# An antibody Fv against a bacterial DUF721 domain-containing protein

The starting design is an antibody Fv modelled against a bacterial DUF721 domain-containing protein. Its heavy-chain loops lie mainly across the target's strands, while its light chain reaches a neighbouring helical region.

Target sequence: MQKISGILSKLLKQYGLEGKMLEYTMADKWEAIVGNTIATHTCPAGIRYKKLYILVDSPVWVQEMSFYKDELIEKVNNYFGKKIINDVYLKTGNILNGK

Starting design: VH: QVQLQESGAGLVKPSETLSLTCGVAGGFDNFDTYSWIRQPPGKGLEWIGEIFLDGGTNYNPSLKSRVTISVDTSKSQFSLKLSSVTAADTAVYYCAREVMLSIGVFAFEYWGQGTLVTVSS VL: DIQMTQSPSILSASVGDRVTITCRASQSIGTALAWYQQKPGKAPTLVIYDASTRPSGVPSRFSGTESGTEFTLTISSLQPDDFATYYCQQSYSRHLTFGQGTKLEIK

Modelled complex:
Amino acid sequence: MQKISGILSKLLKQYGLEGKMLEYTMADKWEAIVGNTIATHTCPAGIRYKKLYILVDSPVWVQEMSFYKDELIEKVNNYFGKKIINDVYLKTGNILNGK
Amino acid sequence: QVQLQESGAGLVKPSETLSLTCGVAGGFDNFDTYSWIRQPPGKGLEWIGEIFLDGGTNYNPSLKSRVTISVDTSKSQFSLKLSSVTAADTAVYYCAREVMLSIGVFAFEYWGQGTLVTVSS
Amino acid sequence: DIQMTQSPSILSASVGDRVTITCRASQSIGTALAWYQQKPGKAPTLVIYDASTRPSGVPSRFSGTESGTEFTLTISSLQPDDFATYYCQQSYSRHLTFGQGTKLEIK
């Protein structure tokens, strides 16, 4: 992810867009963050109170990813260069091809 | 069928603590957020605060010093405590459930019926 | 804090009229806006979310639009059941705020 400059970050906060930019970047760069295998079966569904919401295409993948939670958190936070999430919430749902 | 139901005392004395509980029929959902919202008689809606299932909270800054919202997942309940009440805290109190309606989009789809709490000697 | 300013405060109209209610945000909130309908003695009910999307069960005469920080709820042909108070609400920030309300009354 590109590092948002201090001036840009301040402007986004002033206009109330910083959180939306983070969510757009998460969705746009999802495969780069979590890898192809995970990305194929999942879709990020937003960040609220440092919880990353993830829709998953099957119960089997929900269970698999439950064992992977700590690694997922680390991958996301490392990609953004700071702690932006402290947990992930997983639920089966329609992830749409190409999300 | 009622999904959310408020309960608690309808009369509270000034300077005391208002205490309400909301039962969540069918239990909690990790993707949902649970809020208290109030409405003084004849006036508009005021958001009080929200709680996530991990216990994380956000409160209306104007009320934050007096508000505590908590959750008991084993009882499928979340609660509101508002300390040091005055007549200005007389209102109908609603519990509400913010749900994901589409990817990344949330709104208050479920509301309790509301309960009037009167602050009076 | 994000303030939501509704206009008008009171709107008088007749059955069959096309009515519009406006809500202006004090800053950009994208599409993170919902509209609620509330009848006396009842809890609010959701009529529009994401600025323009109708939830299942809401009649097609309700529509929402946005332009910049200005959001509009339109009822294309007012029915008796639509006389109520309407609130907009932003969810862009975690300090959720409502507009002050618009009371839609029968003329």

Binder residues carry H: or L: for the heavy or light chain, and target residues have no prefix. Numbering is sequential along each chain.

H:Phe31 rests against Tyr53, Leu55 and Tyr89 through Lys91, while H:Met100 and H:Ile103 cover Ala45 and Leu55. Salt bridges join H:Asp29 to Lys91, H:Asp54 to Lys51 and H:Glu98 to Arg48.

All structures are computed, and the effect of each substitution is inferred from a predicted interface rather than measured. Each mutant is made from and compared with the template, the best design so far.

## The heavy-chain face and CDR-L3

What happens when H:F31I in CDR-H1 is combined with H:N58G in CDR-H2?

Prediction: The pair is deleterious. In the template, H:Phe31 spans five strand residues and H:Asn58 leans on Tyr49, but the mutant cannot be placed reliably. Isoleucine lacks the broad aromatic face and glycine has no side chain, so either loss could be responsible.

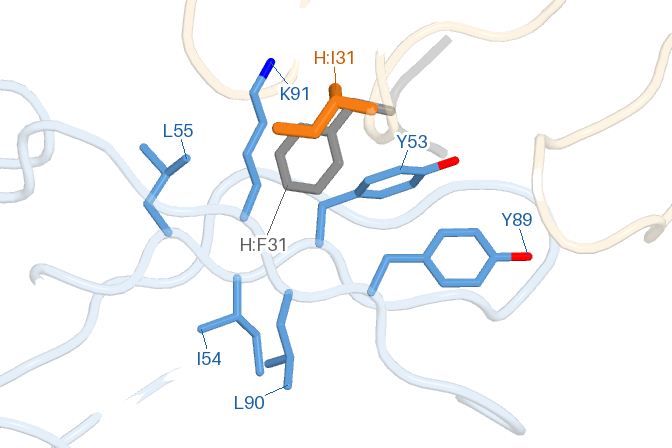
H:F31I, with the old side chain in gray, the new one in orange, and target residues including Tyr53, Leu55 and Tyr89 in blue. Throughout, dashed lines are the polar contacts of just the one model drawn; the text counts only contacts that most of the models share.

What does L:R94P do in CDR-L3?

Prediction: The modelled interaction gets much stronger, and this mutant becomes the template. L:Arg94 holds a positive charge near Arg48, whereas the neutral proline lies against Tyr49. Relief of repulsion and a stiffer loop may both help. The pose also shifts: H:Asn30 trades contact with Tyr89 for a hydrogen bond to the Leu90 backbone, H:Phe31 reaches Ala45, H:Phe52 moves from Arg48 to Tyr89, and H:Thr33 loses its hydrogen bond to Arg48.

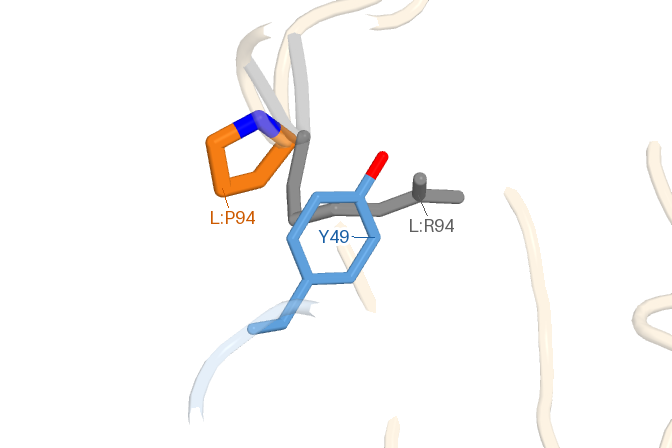
L:R94P beside Tyr49, with the old binder laid onto the new pose.

## The light-chain rim

How does the template respond to L:Y92A in CDR-L3?

Prediction: The substitution is neutral and is not retained. In the shifted pose, L:Tyr92 only grazes Lys13 and Tyr49, and alanine still brushes Tyr49. The ring apparently contributes little here.

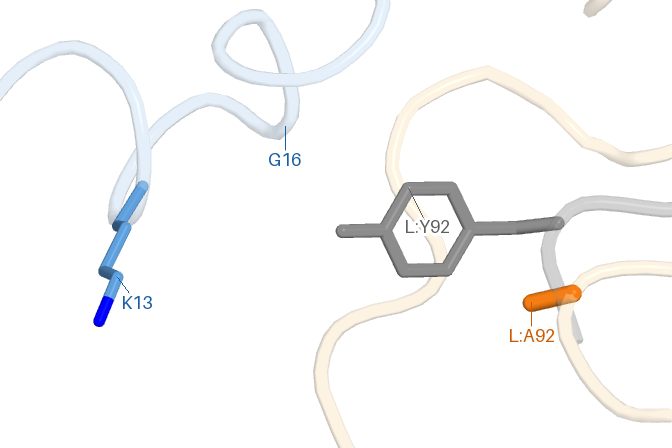
L:Y92A with target residues Lys13 and Gly16.

What follows from L:S28L in CDR-L1?

Prediction: The modelled interaction is essentially unchanged, so the template stays. Serine skims Gln14, Tyr15 and Gly16, while leucine skims only Gln14. A hydrogen bond from L:Thr31 to Lys20 disappears at no evident cost, suggesting some tolerance along this edge.

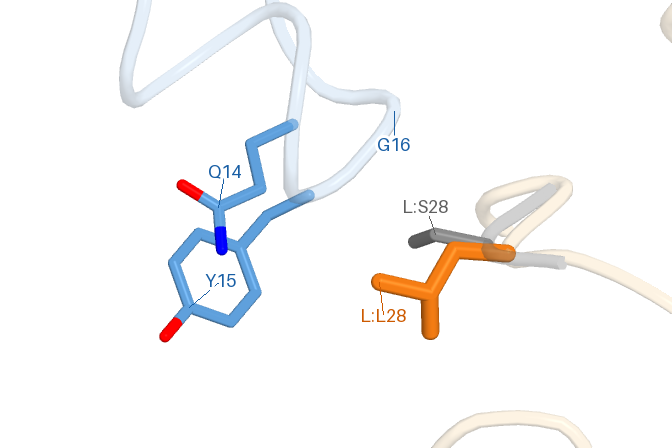
L:S28L with Gln14, Tyr15 and Gly16.

## Around Arg48

What is the effect of H:F106A in CDR-H3?

Prediction: It is strongly deleterious. H:Phe106 lies against Arg48 and Tyr53, and the alanine mutant has no dependable docking position. An aromatic ring suits both the flat cationic group of arginine and a neighbouring tyrosine, a role that a methyl group probably cannot fill.

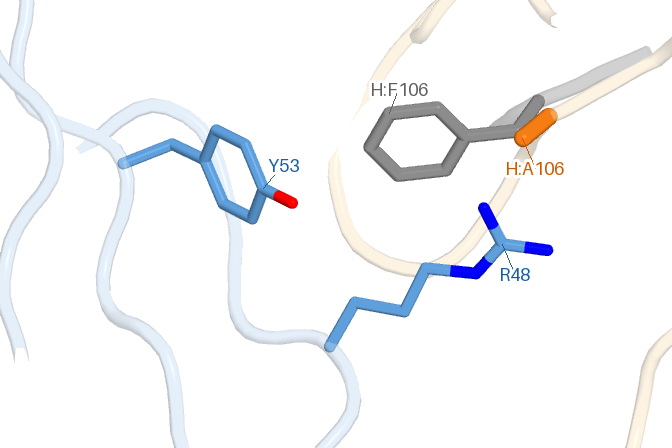
H:F106A near Arg48 and Tyr53, with the mutant laid onto the template's pose.

How does L:S91D in CDR-L3 fare?

Prediction: This substitution is beneficial and joins L:R94P in the template. Serine hardly reaches Arg48 and Tyr49, whereas aspartate forms a salt bridge with Arg48 and uses its backbone to hydrogen-bond to Tyr49. Arg48 now has a second acidic partner alongside H:Glu98, which plausibly explains the gain.

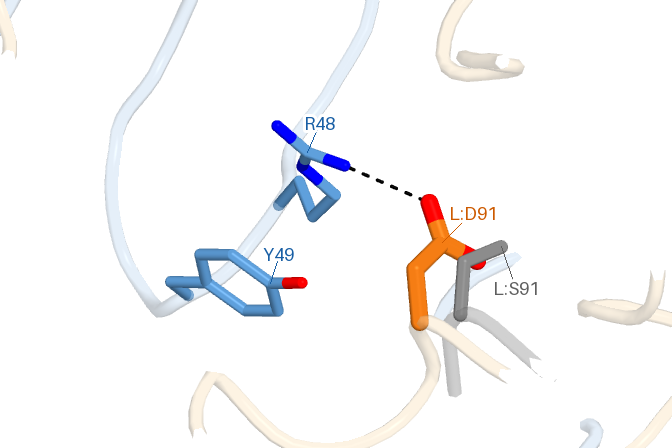
L:S91D with Arg48 and Tyr49.

## CDR-L1 and the helical region

What happens with L:G30Y?

Prediction: The modelled interaction gets much weaker. Glycine makes only glancing contact with Tyr15 and Gly16, while tyrosine presses against Gly16. Elsewhere, H:Ile103 gains contact with Gly98, but L:Ser28 loses a hydrogen bond to the Gln14 backbone and L:Tyr92 leaves Gly16. The loop may need glycine's small size or backbone freedom.

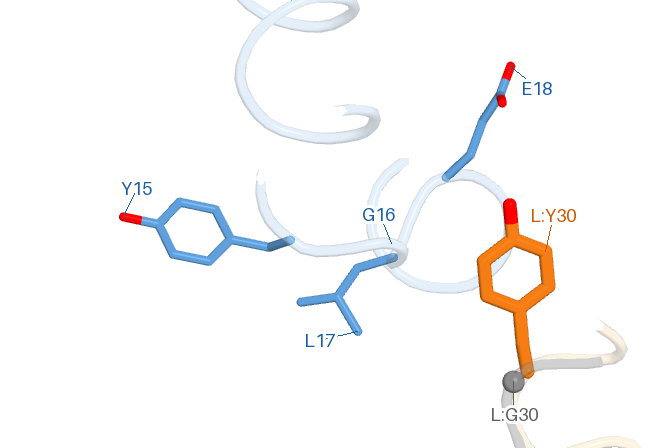
L:G30Y with Tyr15, Gly16, Leu17 and Glu18.

What does the neighbouring substitution L:T31S do?

Prediction: It is deleterious. Both threonine and serine merely brush Lys20, so the local contacts do not explain the result. Packing is lost between H:Asp29 and Lys91 and between L:Tyr92 and Gly16, suggesting that removing the methyl group may act indirectly.

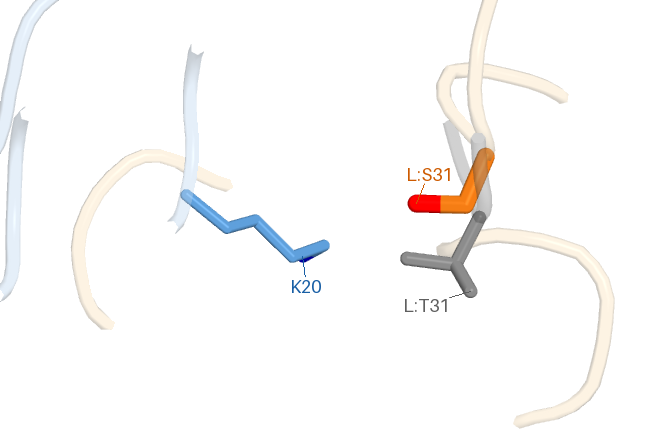
L:T31S beside Lys20.

## The strand face and the Tyr49 loop

How do H:F31Y in CDR-H1 and H:D54I in CDR-H2 fare together?

Prediction: The combination is strongly deleterious, leaving the binding position uncertain. In the template, H:Phe31 nestles among seven target residues, where an added hydroxyl may fit poorly. H:Asp54 lies near the like-charged Asp87, but it also contacts Tyr89 and makes a hydrogen bond to it that an isoleucine side chain cannot. Either substitution could account for the decline.

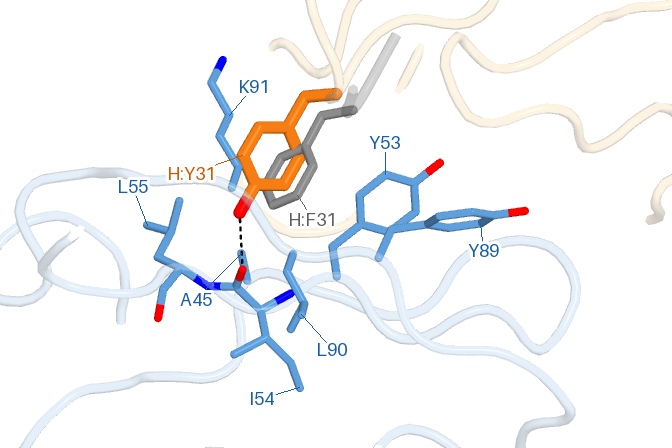
H:F31Y among target residues including Ala45, Tyr53, Leu55 and Tyr89.

What results from H:F52E in CDR-H2 with H:G104L in CDR-H3?

Prediction: A much weaker modelled interaction results, with no reliable pose. H:Phe52 normally lies against Lys51 and Tyr89, and H:Gly104 shares a backbone-to-backbone hydrogen bond with Ala45. Glutamate gives up the aromatic surface, and leucine may obstruct that close backbone approach, but their effects cannot be separated.

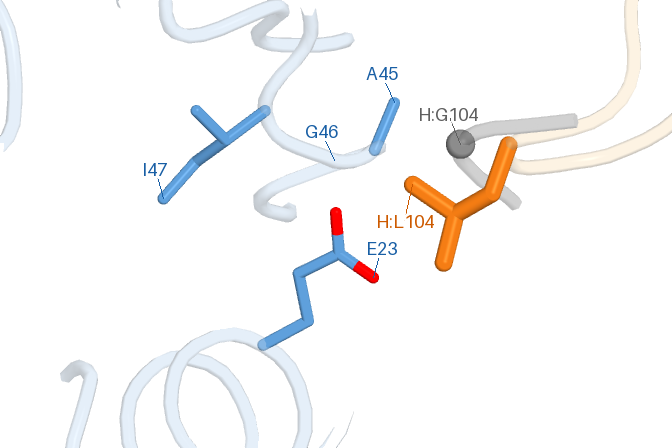
H:G104L with Glu23, Ala45, Gly46 and Ile47.

What if H:I103F in CDR-H3 accompanies L:P94R in CDR-L3?

Prediction: The modelled interaction gets weaker. H:Ile103 contacts Ala45, and phenylalanine extends this to Glu23, Ala27, Pro44 and Gly46. L:Arg94 meets Tyr49, as proline does. Given the earlier result for L:R94P, the returning arginine is a plausible cause, and the value of the larger heavy-chain side chain remains unknown.

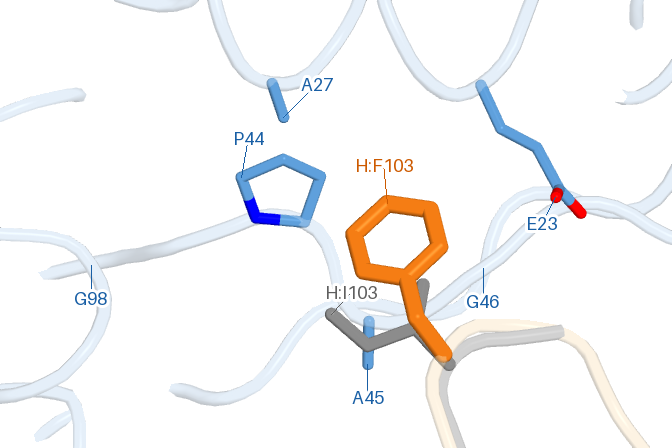
H:I103F with target residues including Glu23, Ala27, Pro44 and Ala45.

How does the template respond to H:F52D in CDR-H2 plus L:L96Y in CDR-L3?

Prediction: This pair is strongly deleterious, and the mutant's placement is uncertain. Aspartate removes the ring that meets Lys51 and Tyr89, while tyrosine adds bulk where L:Leu96 only skims Tyr49. Both mutants with an acid in place of H:Phe52 fare badly, although each carries a second substitution.

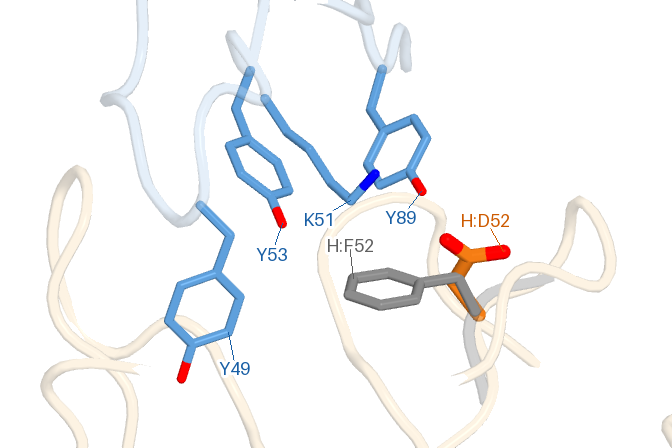
H:F52D near Tyr49, Lys51, Tyr53 and Tyr89, with the mutant laid onto the template's pose.

What is the joint effect of H:F31H in CDR-H1 and H:M100Y in CDR-H3?

Prediction: The modelled interaction gets far weaker, and no trustworthy pose emerges. H:Phe31 and H:Met100 both contact Ala45 and Tyr53, so the substitutions alter one shared patch. Histidine may be too polar for it, tyrosine too bulky and rigid, or both.

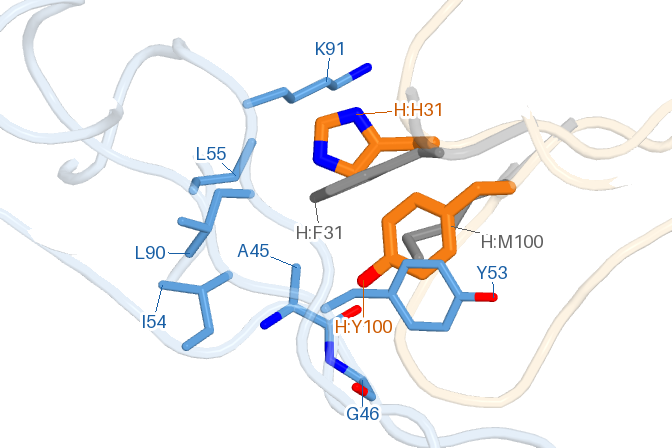
H:F31H and H:M100Y near Ala45, Tyr53 and Leu55, with the mutant laid onto the template's pose.

What does L:P94I do in CDR-L3?

Prediction: It is strongly deleterious. Isoleucine keeps the contact with Tyr49, and the only loss elsewhere is the packing of H:Asp29 against Lys91, which hardly explains so large an effect. Since an uncharged replacement also fares poorly, proline probably offers more than charge removal, perhaps by fixing the loop's shape.

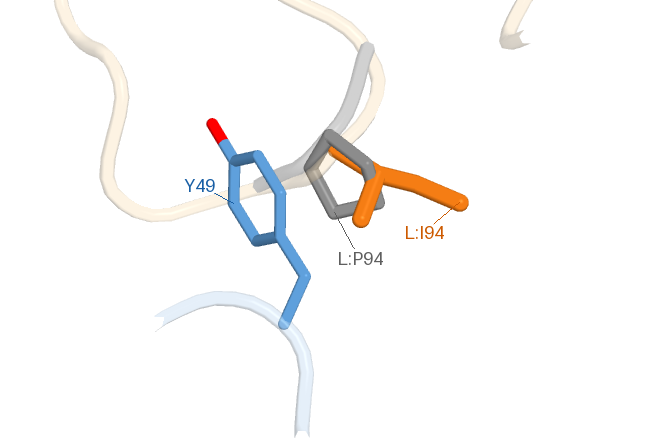
L:P94I beside Tyr49.

What happens when CDR-H2 receives both H:F52Y and H:L53Y?

Prediction: The pair is beneficial and enters the template. H:Tyr52 preserves the contacts with Lys51 and Tyr89, while H:Tyr53 settles against Tyr89, where leucine has no consistent target contact. H:Asn30 also gains contact with Lys91, and L:Tyr92 leaves Gly16. Additional aromatic packing around Tyr89 is a likely explanation, though neither substitution is tested alone.

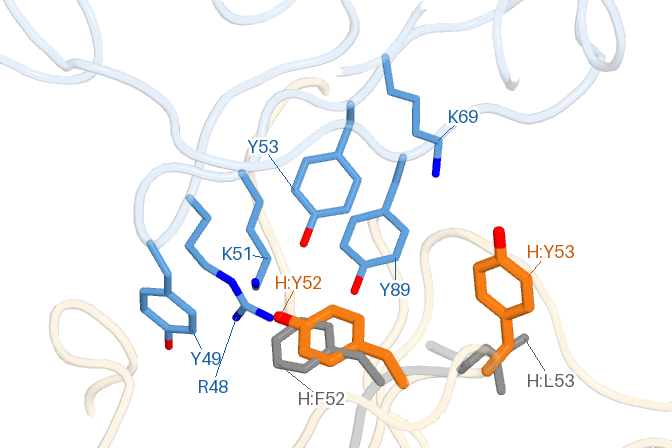
H:F52Y and H:L53Y with target residues including Lys51, Tyr53 and Tyr89.

## The whole interface

The best design carries H:F52Y, H:L53Y, L:S91D and L:R94P. Its interface is confidently predicted, and its modelled interaction is much stronger than that of the starting design.

Final design: VH: QVQLQESGAGLVKPSETLSLTCGVAGGFDNFDTYSWIRQPPGKGLEWIGEIYYDGGTNYNPSLKSRVTISVDTSKSQFSLKLSSVTAADTAVYYCAREVMLSIGVFAFEYWGQGTLVTVSS VL: DIQMTQSPSILSASVGDRVTITCRASQSIGTALAWYQQKPGKAPTLVIYDASTRPSGVPSRFSGTESGTEFTLTISSLQPDDFATYYCQQDYSPHLTFGQGTKLEIK

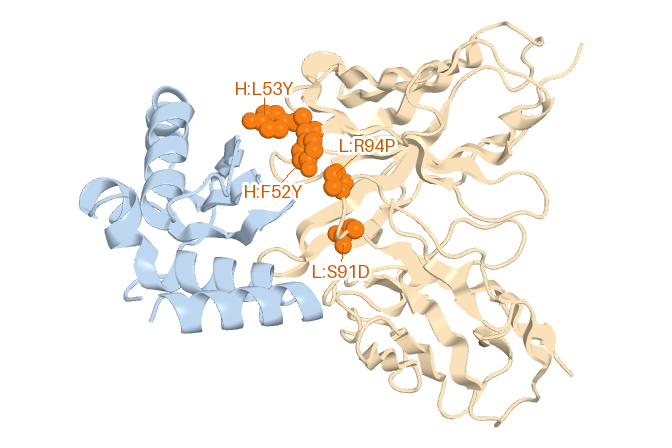
The final complex, with the target in pale blue, the binder in pale orange and the side chains that differ from the start as orange spheres.

The predictions favor aromatic and nonpolar side chains across the target's strands. The clearest case is H:Phe106 against Arg48 and Tyr53. Paired substitutions also support phenylalanine at H:31, sharing a patch with H:Met100, and aromatic rings at H:52 and H:53 around Tyr89. Acidic side chains suit the target's basic ones, with H:Glu98 and L:Asp91 at Arg48, H:Asp29 at Lys91 and L:Asp50 at Lys20. Beside Tyr49, proline is the preferred residue of those tried at L:94.

The predictions disfavor a positive charge near Arg48, a bulky replacement for L:Gly30 and serine in place of L:Thr31. Less certainly, they argue against an acid at H:52 or bulk at H:Gly104, whose backbone pairs with Ala45. The rim positions L:28 and L:92 appear more permissive.